Biochemist: The target is a bacterial HTH merR-type domain-containing protein: MLIGELAKTTGLSKDTIRFYEKMGLIDADERQAGTRTYKEFSPLMVERLMMITQGKSLGFTLNEIKYLIQAWGNDIMPTDEKIRVIDSKLEEISEKIQQLEQIKIYLTAKRNGIIGKADIVSG

The starting nanobody is: EVQLVESGGGLVQPGGSLTLSCAASGFTFSPLFMAWYRQAPGKKRELVAYILIFGNANYMKSVKGRFTISRDNAKNSVYLQMNSLRAEDTAVYYCAAGTWEYDSAYWGQGTLVTVSS

Predicted structure:
Amino acid sequence: MLIGELAKTTGLSKDTIRFYEKMGLIDADERQAGTRTYKEFSPLMVERLMMITQGKSLGFTLNEIKYLIQAWGNDIMPTDEKIRVIDSKLEEISEKIQQLEQIKIYLTAKRNGIIGKADIVSG
Amino acid sequence: EVQLVESGGGLVQPGGSLTLSCAASGFTFSPLFMAWYRQAPGKKRELVAYILIFGNANYMKSVKGRFTISRDNAKNSVYLQMNSLRAEDTAVYYCAAGTWEYDSAYWGQGTLVTVSS
Repeated sequence: MLIGELAKTTGLSKDTIRFYEKMGLIDADERQAGTRTYKEFSPLMVERLMMITQGKSLGFTLNEIKYLIQAWGNDIMPTDEKIRVIDSKLEEISEKIQQLEQIKIYLTAKRNGIIGKADIVSG
Repeated sequence: EVQLVESGGGLVQPGGSLTLSCAASGFTFSPLFMAWYRQAPGKKRELVAYILIFGNANYMKSVKGRFTISRDNAKNSVYLQMNSLRAEDTAVYYCAAGTWEYDSAYWGQGTLVTVSS
């Protein structure tokens, strides 16, 4: 399939698809039409792009996703390494949760200060 | 071992509605994405809709606004609510689910939807 069809099918922009190919996340075959070359993507790239999109939404970087596709997807990665990858991401997420909880405490206190001041004035 | 089983296909009149269901078994964790594909006679299989683990969904243009994909991660199930059905929606509908593994999308056997007077 050509890049335009792939973009319409997946809902991704052509620029995003080009960028992922440049990074080696997806593959295309070069084809000849007379003196011109163009790129053709396997239908399997639809599922690969959905995997990349999901990986990003789980908080993995594109470089981490590339590594996961290459090592995990080919069953090269040992079980203990798979566990370490997940544990590392869980630790990152735990740190983010802690930061967001601190922000929530700060904003809650600020909001309560506004309410308390309004109650005194309207009292 | 992973199995995907579609249900809910059948014969319906134009303008009618159907709900397709797909139950996935054998997954340890919820699939990263679940999807509905369809294949009409003499046509290539096409992606109809997909949904990510947290509910973000995408639809092909011709079904947007008429079809709704949803998933239940506790049951490892995906659904396709099809409204305002048209003759061109006639196809075998396939459930698909993907994991971390490259080229390891799992497929169901398909369920036939016929939209005819």

Structural biologist: All the structures and binding outcomes we discuss are computed predictions, not measurements.

Biochemist: Numbering each chain sequentially, the first candidate is p.Asp103Asn, in the binder's CDR3, where the aspartate grazes target Leu44. Is it a stronger or weaker binder than the starting design?

Structural biologist: Stronger, by prediction, so it becomes the incumbent. Asn103 brushes target Leu44 and Arg48. Removing a negative charge may help, but such faint contacts don't explain the gain.

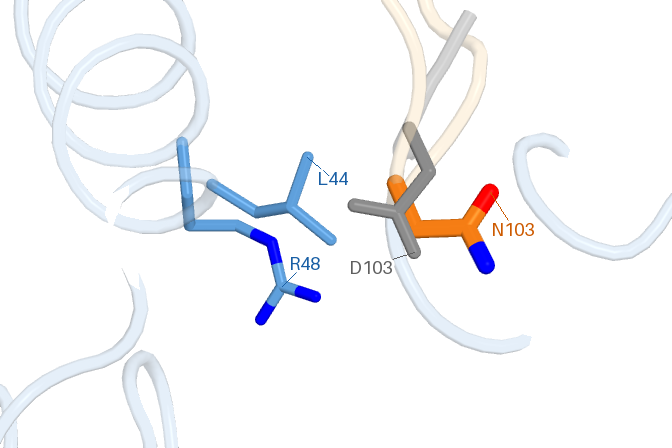
The p.Asp103Asn change, with the old side chain gray, the new one orange, and target Leu44 and Arg48 blue. These views use one predicted model apiece and draw its polar contacts as dashes; the text counts only contacts that most of the models share.

Biochemist: Binder Ile53, in CDR2, rests against target Gln54 and hydrogen-bonds to it through its own backbone. Would swapping the incumbent for p.Ile53Thr improve our hit?

Structural biologist: No, a large setback is predicted, with no reliable placement on the target. Threonine is also branched, but smaller and more polar, so lost nonpolar packing is a plausible cause.

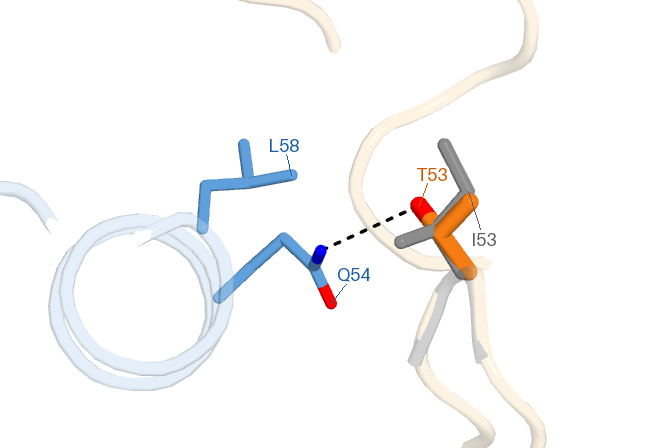
The p.Ile53Thr change beside target Gln54 and Leu58.

Biochemist: Ser104 in CDR3 has no consistent contact with the target. How does p.Ser104Trp alter the interaction?

Structural biologist: The modelled interaction is greatly diminished, and no convincing complex emerges. Perhaps the bulky ring crowds the interface or reshapes the loop, though the contacts can't tell us.

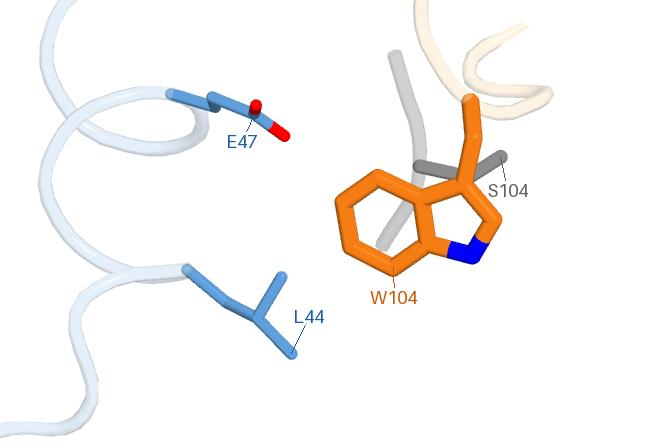
The p.Ser104Trp change with target Leu44 and Glu47.

Biochemist: Back to binder Ile53, with its packing and backbone bond to target Gln54. Tell me what p.Ile53Gln does to affinity.

Structural biologist: It lowers predicted affinity sharply. Glutamine keeps both contacts and even adds a hydrogen bond to Gln54, so the contacts don't account for the drop. Taken with threonine, it suggests that this position prefers a hydrophobic side chain.

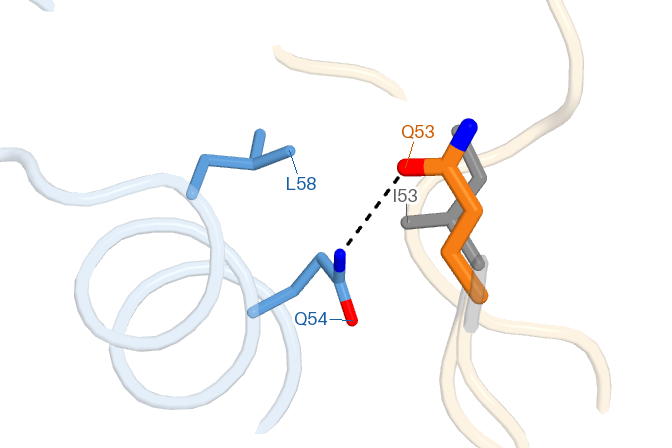
The p.Ile53Gln change beside target Gln54 and Leu58.

Biochemist: Tyr50 in CDR2 lies against target Thr10 and Met50 and hydrogen-bonds to the Thr10 backbone. Should I expect p.Tyr50Phe to boost binding?

Structural biologist: No, expect a decline. Phenylalanine still meets both residues, but it has no hydroxyl to make the hydrogen bond, which probably helps hold the ring in place.

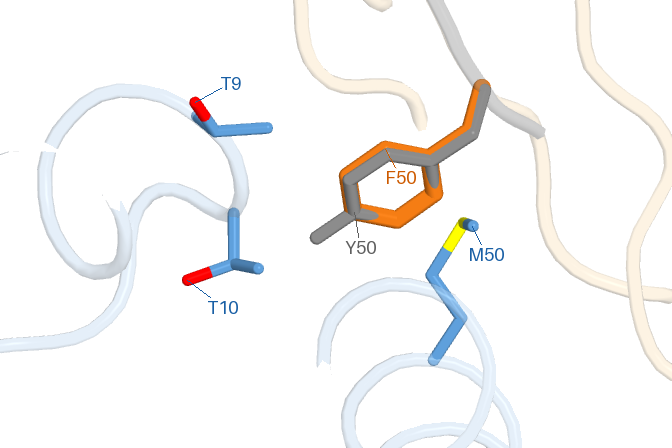
The p.Tyr50Phe change with target Thr9, Thr10 and Met50.

Biochemist: Glu101 in CDR3 only skims target Met51 and Gly73. Is p.Glu101His bad news for binding?

Structural biologist: Yes, very bad news in the prediction, which finds no dependable bound arrangement. Glutamate's charge or flexibility may matter more than those slight contacts suggest.

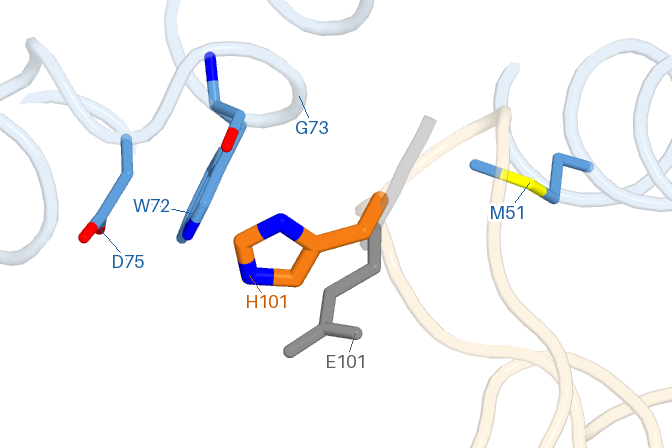
The p.Glu101His change with target Met51, Trp72, Gly73 and Asp75.

Biochemist: Leu52 in CDR2 sits against Thr53 and Gln54 on a target helix. Does p.Leu52Ser bind more strongly or more weakly than the incumbent?

Structural biologist: Far more weakly, as computed, and its position on the target becomes uncertain. A small polar serine presumably can't cover the helix surface as leucine does.

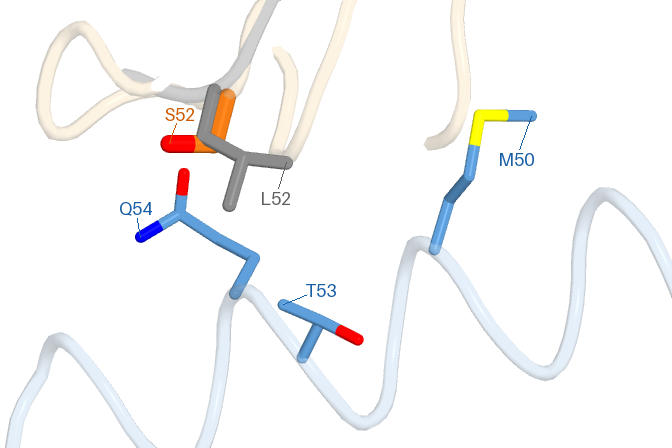
The p.Leu52Ser candidate laid onto the earlier design's pose, with target Met50, Thr53 and Gln54.

Biochemist: Thr99 in CDR3 makes glancing contact with target Met51. Would moving to p.Thr99Trp improve our hit?

Structural biologist: No, it's predicted to be a lateral move, so the incumbent stays. Tryptophan also just grazes Met51. Elsewhere, binder Leu32 picks up packing with target Met51, and binder Ala105 with target Glu47, to no net benefit. The extra bulk seems to find little to grip.

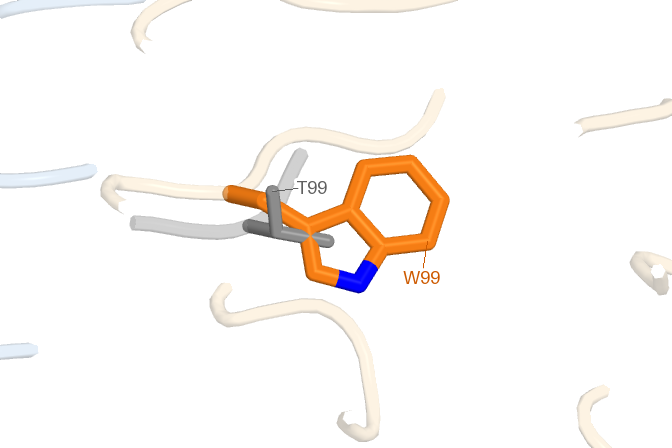
The p.Thr99Trp change, with no target residue close enough to be drawn.

Biochemist: In the incumbent, CDR3's Tyr102 leans on target Arg48, Ile69, Gly73 and Asn74. How does p.Tyr102Gly alter the interaction?

Structural biologist: It leaves the predicted interaction about the same, and we keep tyrosine. The ring's packing disappears, while Gly102 forms a backbone-to-backbone hydrogen bond with target Gly73. Either that bond compensates, or the ring may contribute little.

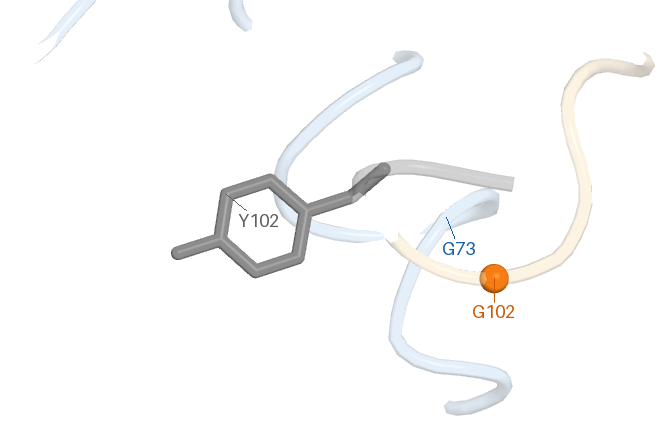
The p.Tyr102Gly change near target Gly73, with the old binder laid onto the new pose.

Biochemist: Take binder Leu52 again, against target Thr53 and Gln54. What does p.Leu52Thr do to affinity?

Structural biologist: It lowers the expected affinity steeply, leaving no trustworthy pose. Threonine, like serine, is short and polar, so both results point to a need for leucine's reach and hydrophobic surface.

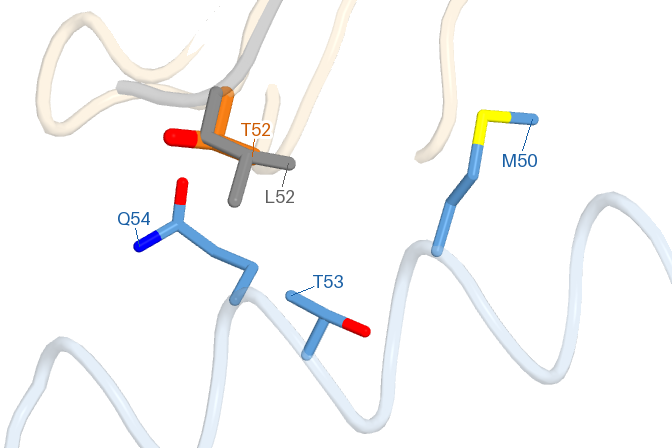
The p.Leu52Thr candidate laid onto the earlier design's pose, with target Met50, Thr53 and Gln54.

Biochemist: Binder Tyr102 still contacts target Arg48, Ile69, Gly73 and Asn74. Should I expect a boost from p.Tyr102Arg?

Structural biologist: Yes, a boost is predicted, and Arg102 joins Asn103 in the incumbent. The arginine itself only brushes target Gly73. Elsewhere, binder Asn58 gains a hydrogen bond to the target's Thr9 backbone, binder Glu101 gains one to target Trp72, and binder Leu32 settles against target Met51. Binder Trp100 loses contact with target Phe60. The benefit may come from the positive charge or from a subtle reseating of the binder.

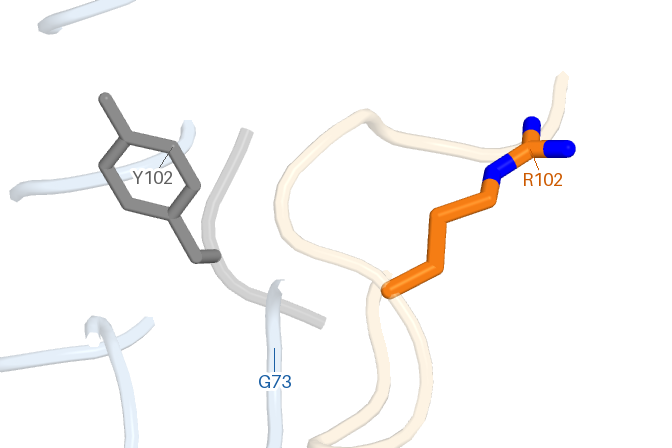
The p.Tyr102Arg change near target Gly73, with the old binder laid onto the new pose.

Biochemist: Given that light touch between binder Arg102 and target Gly73, is p.Arg102Lys bad news?

Structural biologist: Neither good nor bad, as modelled, so arginine stays. Lysine grazes target Met51 and Gly73. Their similar showing suggests that a long, positively charged side chain matters more than arginine's particular head group.

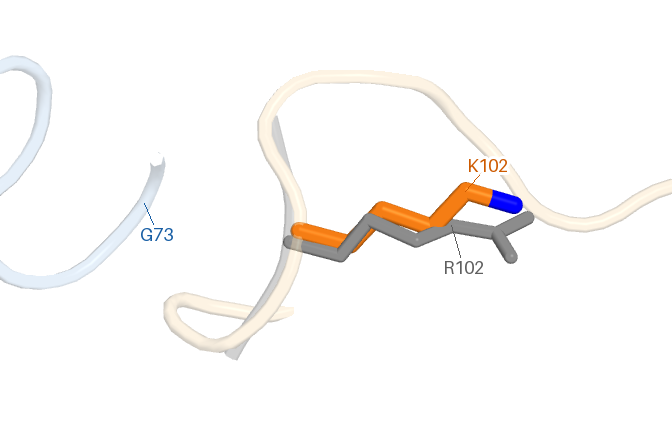
The p.Arg102Lys change near target Gly73.

Biochemist: Phe33 in CDR1 nestles against target Glu47, Met50 and Met51. Is p.Phe33Trp stronger or weaker than the incumbent?

Structural biologist: Neither. It's predicted to be about on par and isn't carried forward. Trp33 meets the same residues, so either aromatic ring seems to suit this patch. Meanwhile, binder Trp100 trades target Met51 and Gly55 for Leu58, Phe60 and Ile86, and binder Asn58 loses its bond to target Thr9.

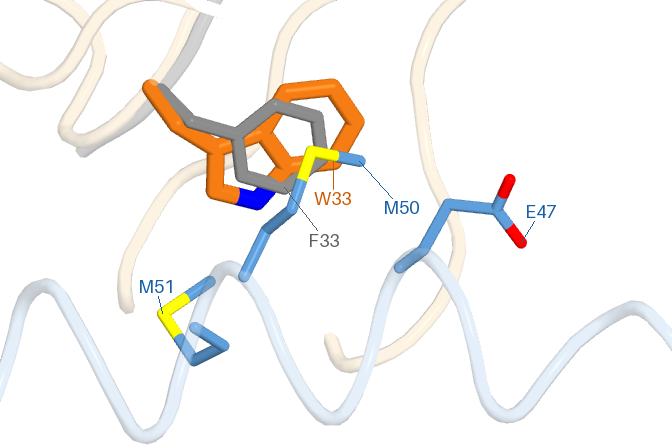
The p.Phe33Trp change with target Glu47, Met50 and Met51.

Biochemist: The incumbent's Trp100, in CDR3, lies among target Met51, Gly55, Leu68 and Trp72. Would switching to p.Trp100Phe be an improvement?

Structural biologist: No, the prediction is a setback. Phenylalanine contacts target Leu58, Phe60 and Leu68, and neighbouring binder Glu101 loses its hydrogen bond to target Trp72. The smaller ring probably fills this largely hydrophobic site less well.

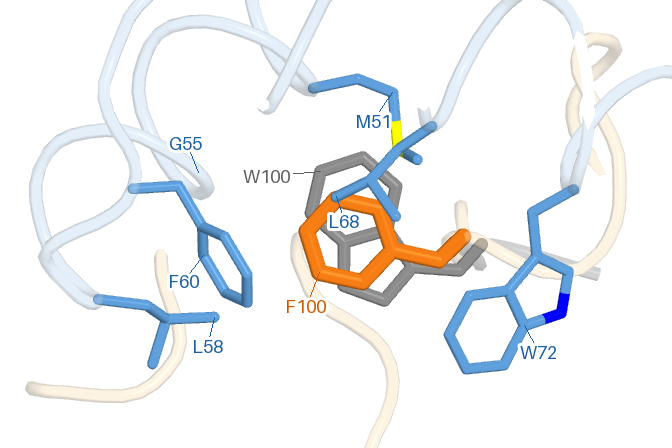
The p.Trp100Phe change with target Met51, Gly55, Leu58, Phe60, Leu68 and Trp72.

Biochemist: Binder Tyr50 has its ring against target Thr10 and Met50, and its bond to the Thr10 backbone. How does p.Tyr50Gly alter the interaction?

Structural biologist: It greatly diminishes the computed interaction, and the binder has no clear placement. Phenylalanine removes just the hydroxyl and costs less, so the ring and the hydroxyl both appear to contribute.

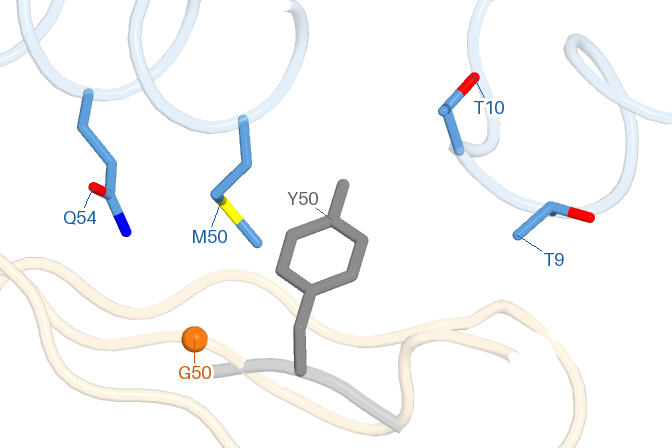
The p.Tyr50Gly change with target Thr9, Thr10, Met50 and Gln54.

Biochemist: Asn58 in CDR2 hydrogen-bonds to the backbone of target Thr9. Tell me what p.Asn58Glu does to affinity.

Structural biologist: Predicted affinity falls a long way, with no credible complex. Losing the bond may not be the whole reason, since p.Phe33Trp loses it at no overall cost. Glutamate's extra length and negative charge may be unwelcome beside the target's backbone carbonyls.

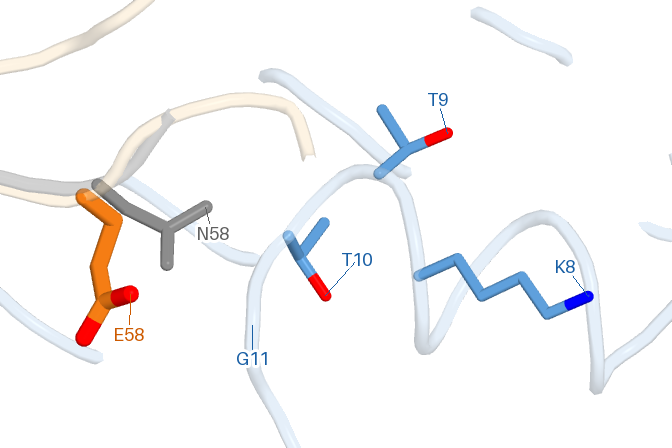
The p.Asn58Glu change with target Lys8, Thr9, Thr10 and Gly11.

Biochemist: Binder Phe33 covers target Glu47, Met50 and Met51. Should I expect p.Phe33Val to boost binding?

Structural biologist: No, expect a steep decline. No bound pose is predicted with confidence. Since tryptophan is tolerated, valine is probably too small to span the methionines as an aromatic ring can.

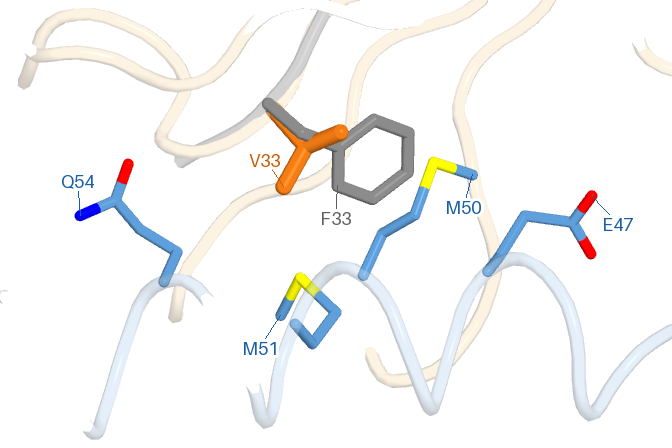
The p.Phe33Val candidate laid onto the earlier design's pose, with target Glu47, Met50, Met51 and Gln54.

Biochemist: Which candidate ranks best overall?

Structural biologist: It's p.Asp103Asn + p.Tyr102Arg, predicted to bind far better than the start, with moderate confidence in its interface. Its sequence is: EVQLVESGGGLVQPGGSLTLSCAASGFTFSPLFMAWYRQAPGKKRELVAYILIFGNANYMKSVKGRFTISRDNAKNSVYLQMNSLRAEDTAVYYCAAGTWERNSAYWGQGTLVTVSS

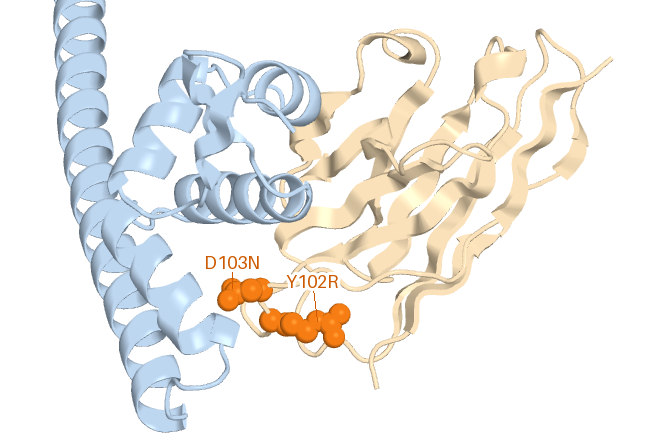
The whole final complex, with the target pale blue, the binder pale orange, and side chains that differ from the start as orange spheres.

Biochemist: So what does this target want from a binder?

Structural biologist: The predictions favor aromatic and aliphatic side chains against its helices. On the binder, that means phenylalanine or tryptophan at 33 over target Met50 and Met51, tyrosine at 50 to reach the target's Thr10 backbone, and tryptophan at 100 against target Leu68 and Trp72. Binder Leu52 and Ile53 supply hydrophobic cover around target Gln54. Binder Leu32, Leu47 and Phe54 add packing, and framework Tyr37 hydrogen-bonds to target Glu47, but no candidate tests those positions.

Around that core, the predictions favor binder Asn58 and Glu101, bonded to target Thr9 and Trp72 respectively, and arginine or lysine at binder position 102. They also favor binder Asn103, which in the final complex hydrogen-bonds to target Asn74 and the backbones of Ile69 and Gly73.

In the binder, they argue against polar replacements at 52 and 53, smaller side chains at 33, 50 and 100, glutamate at 58, histidine at 101 and tryptophan at 104.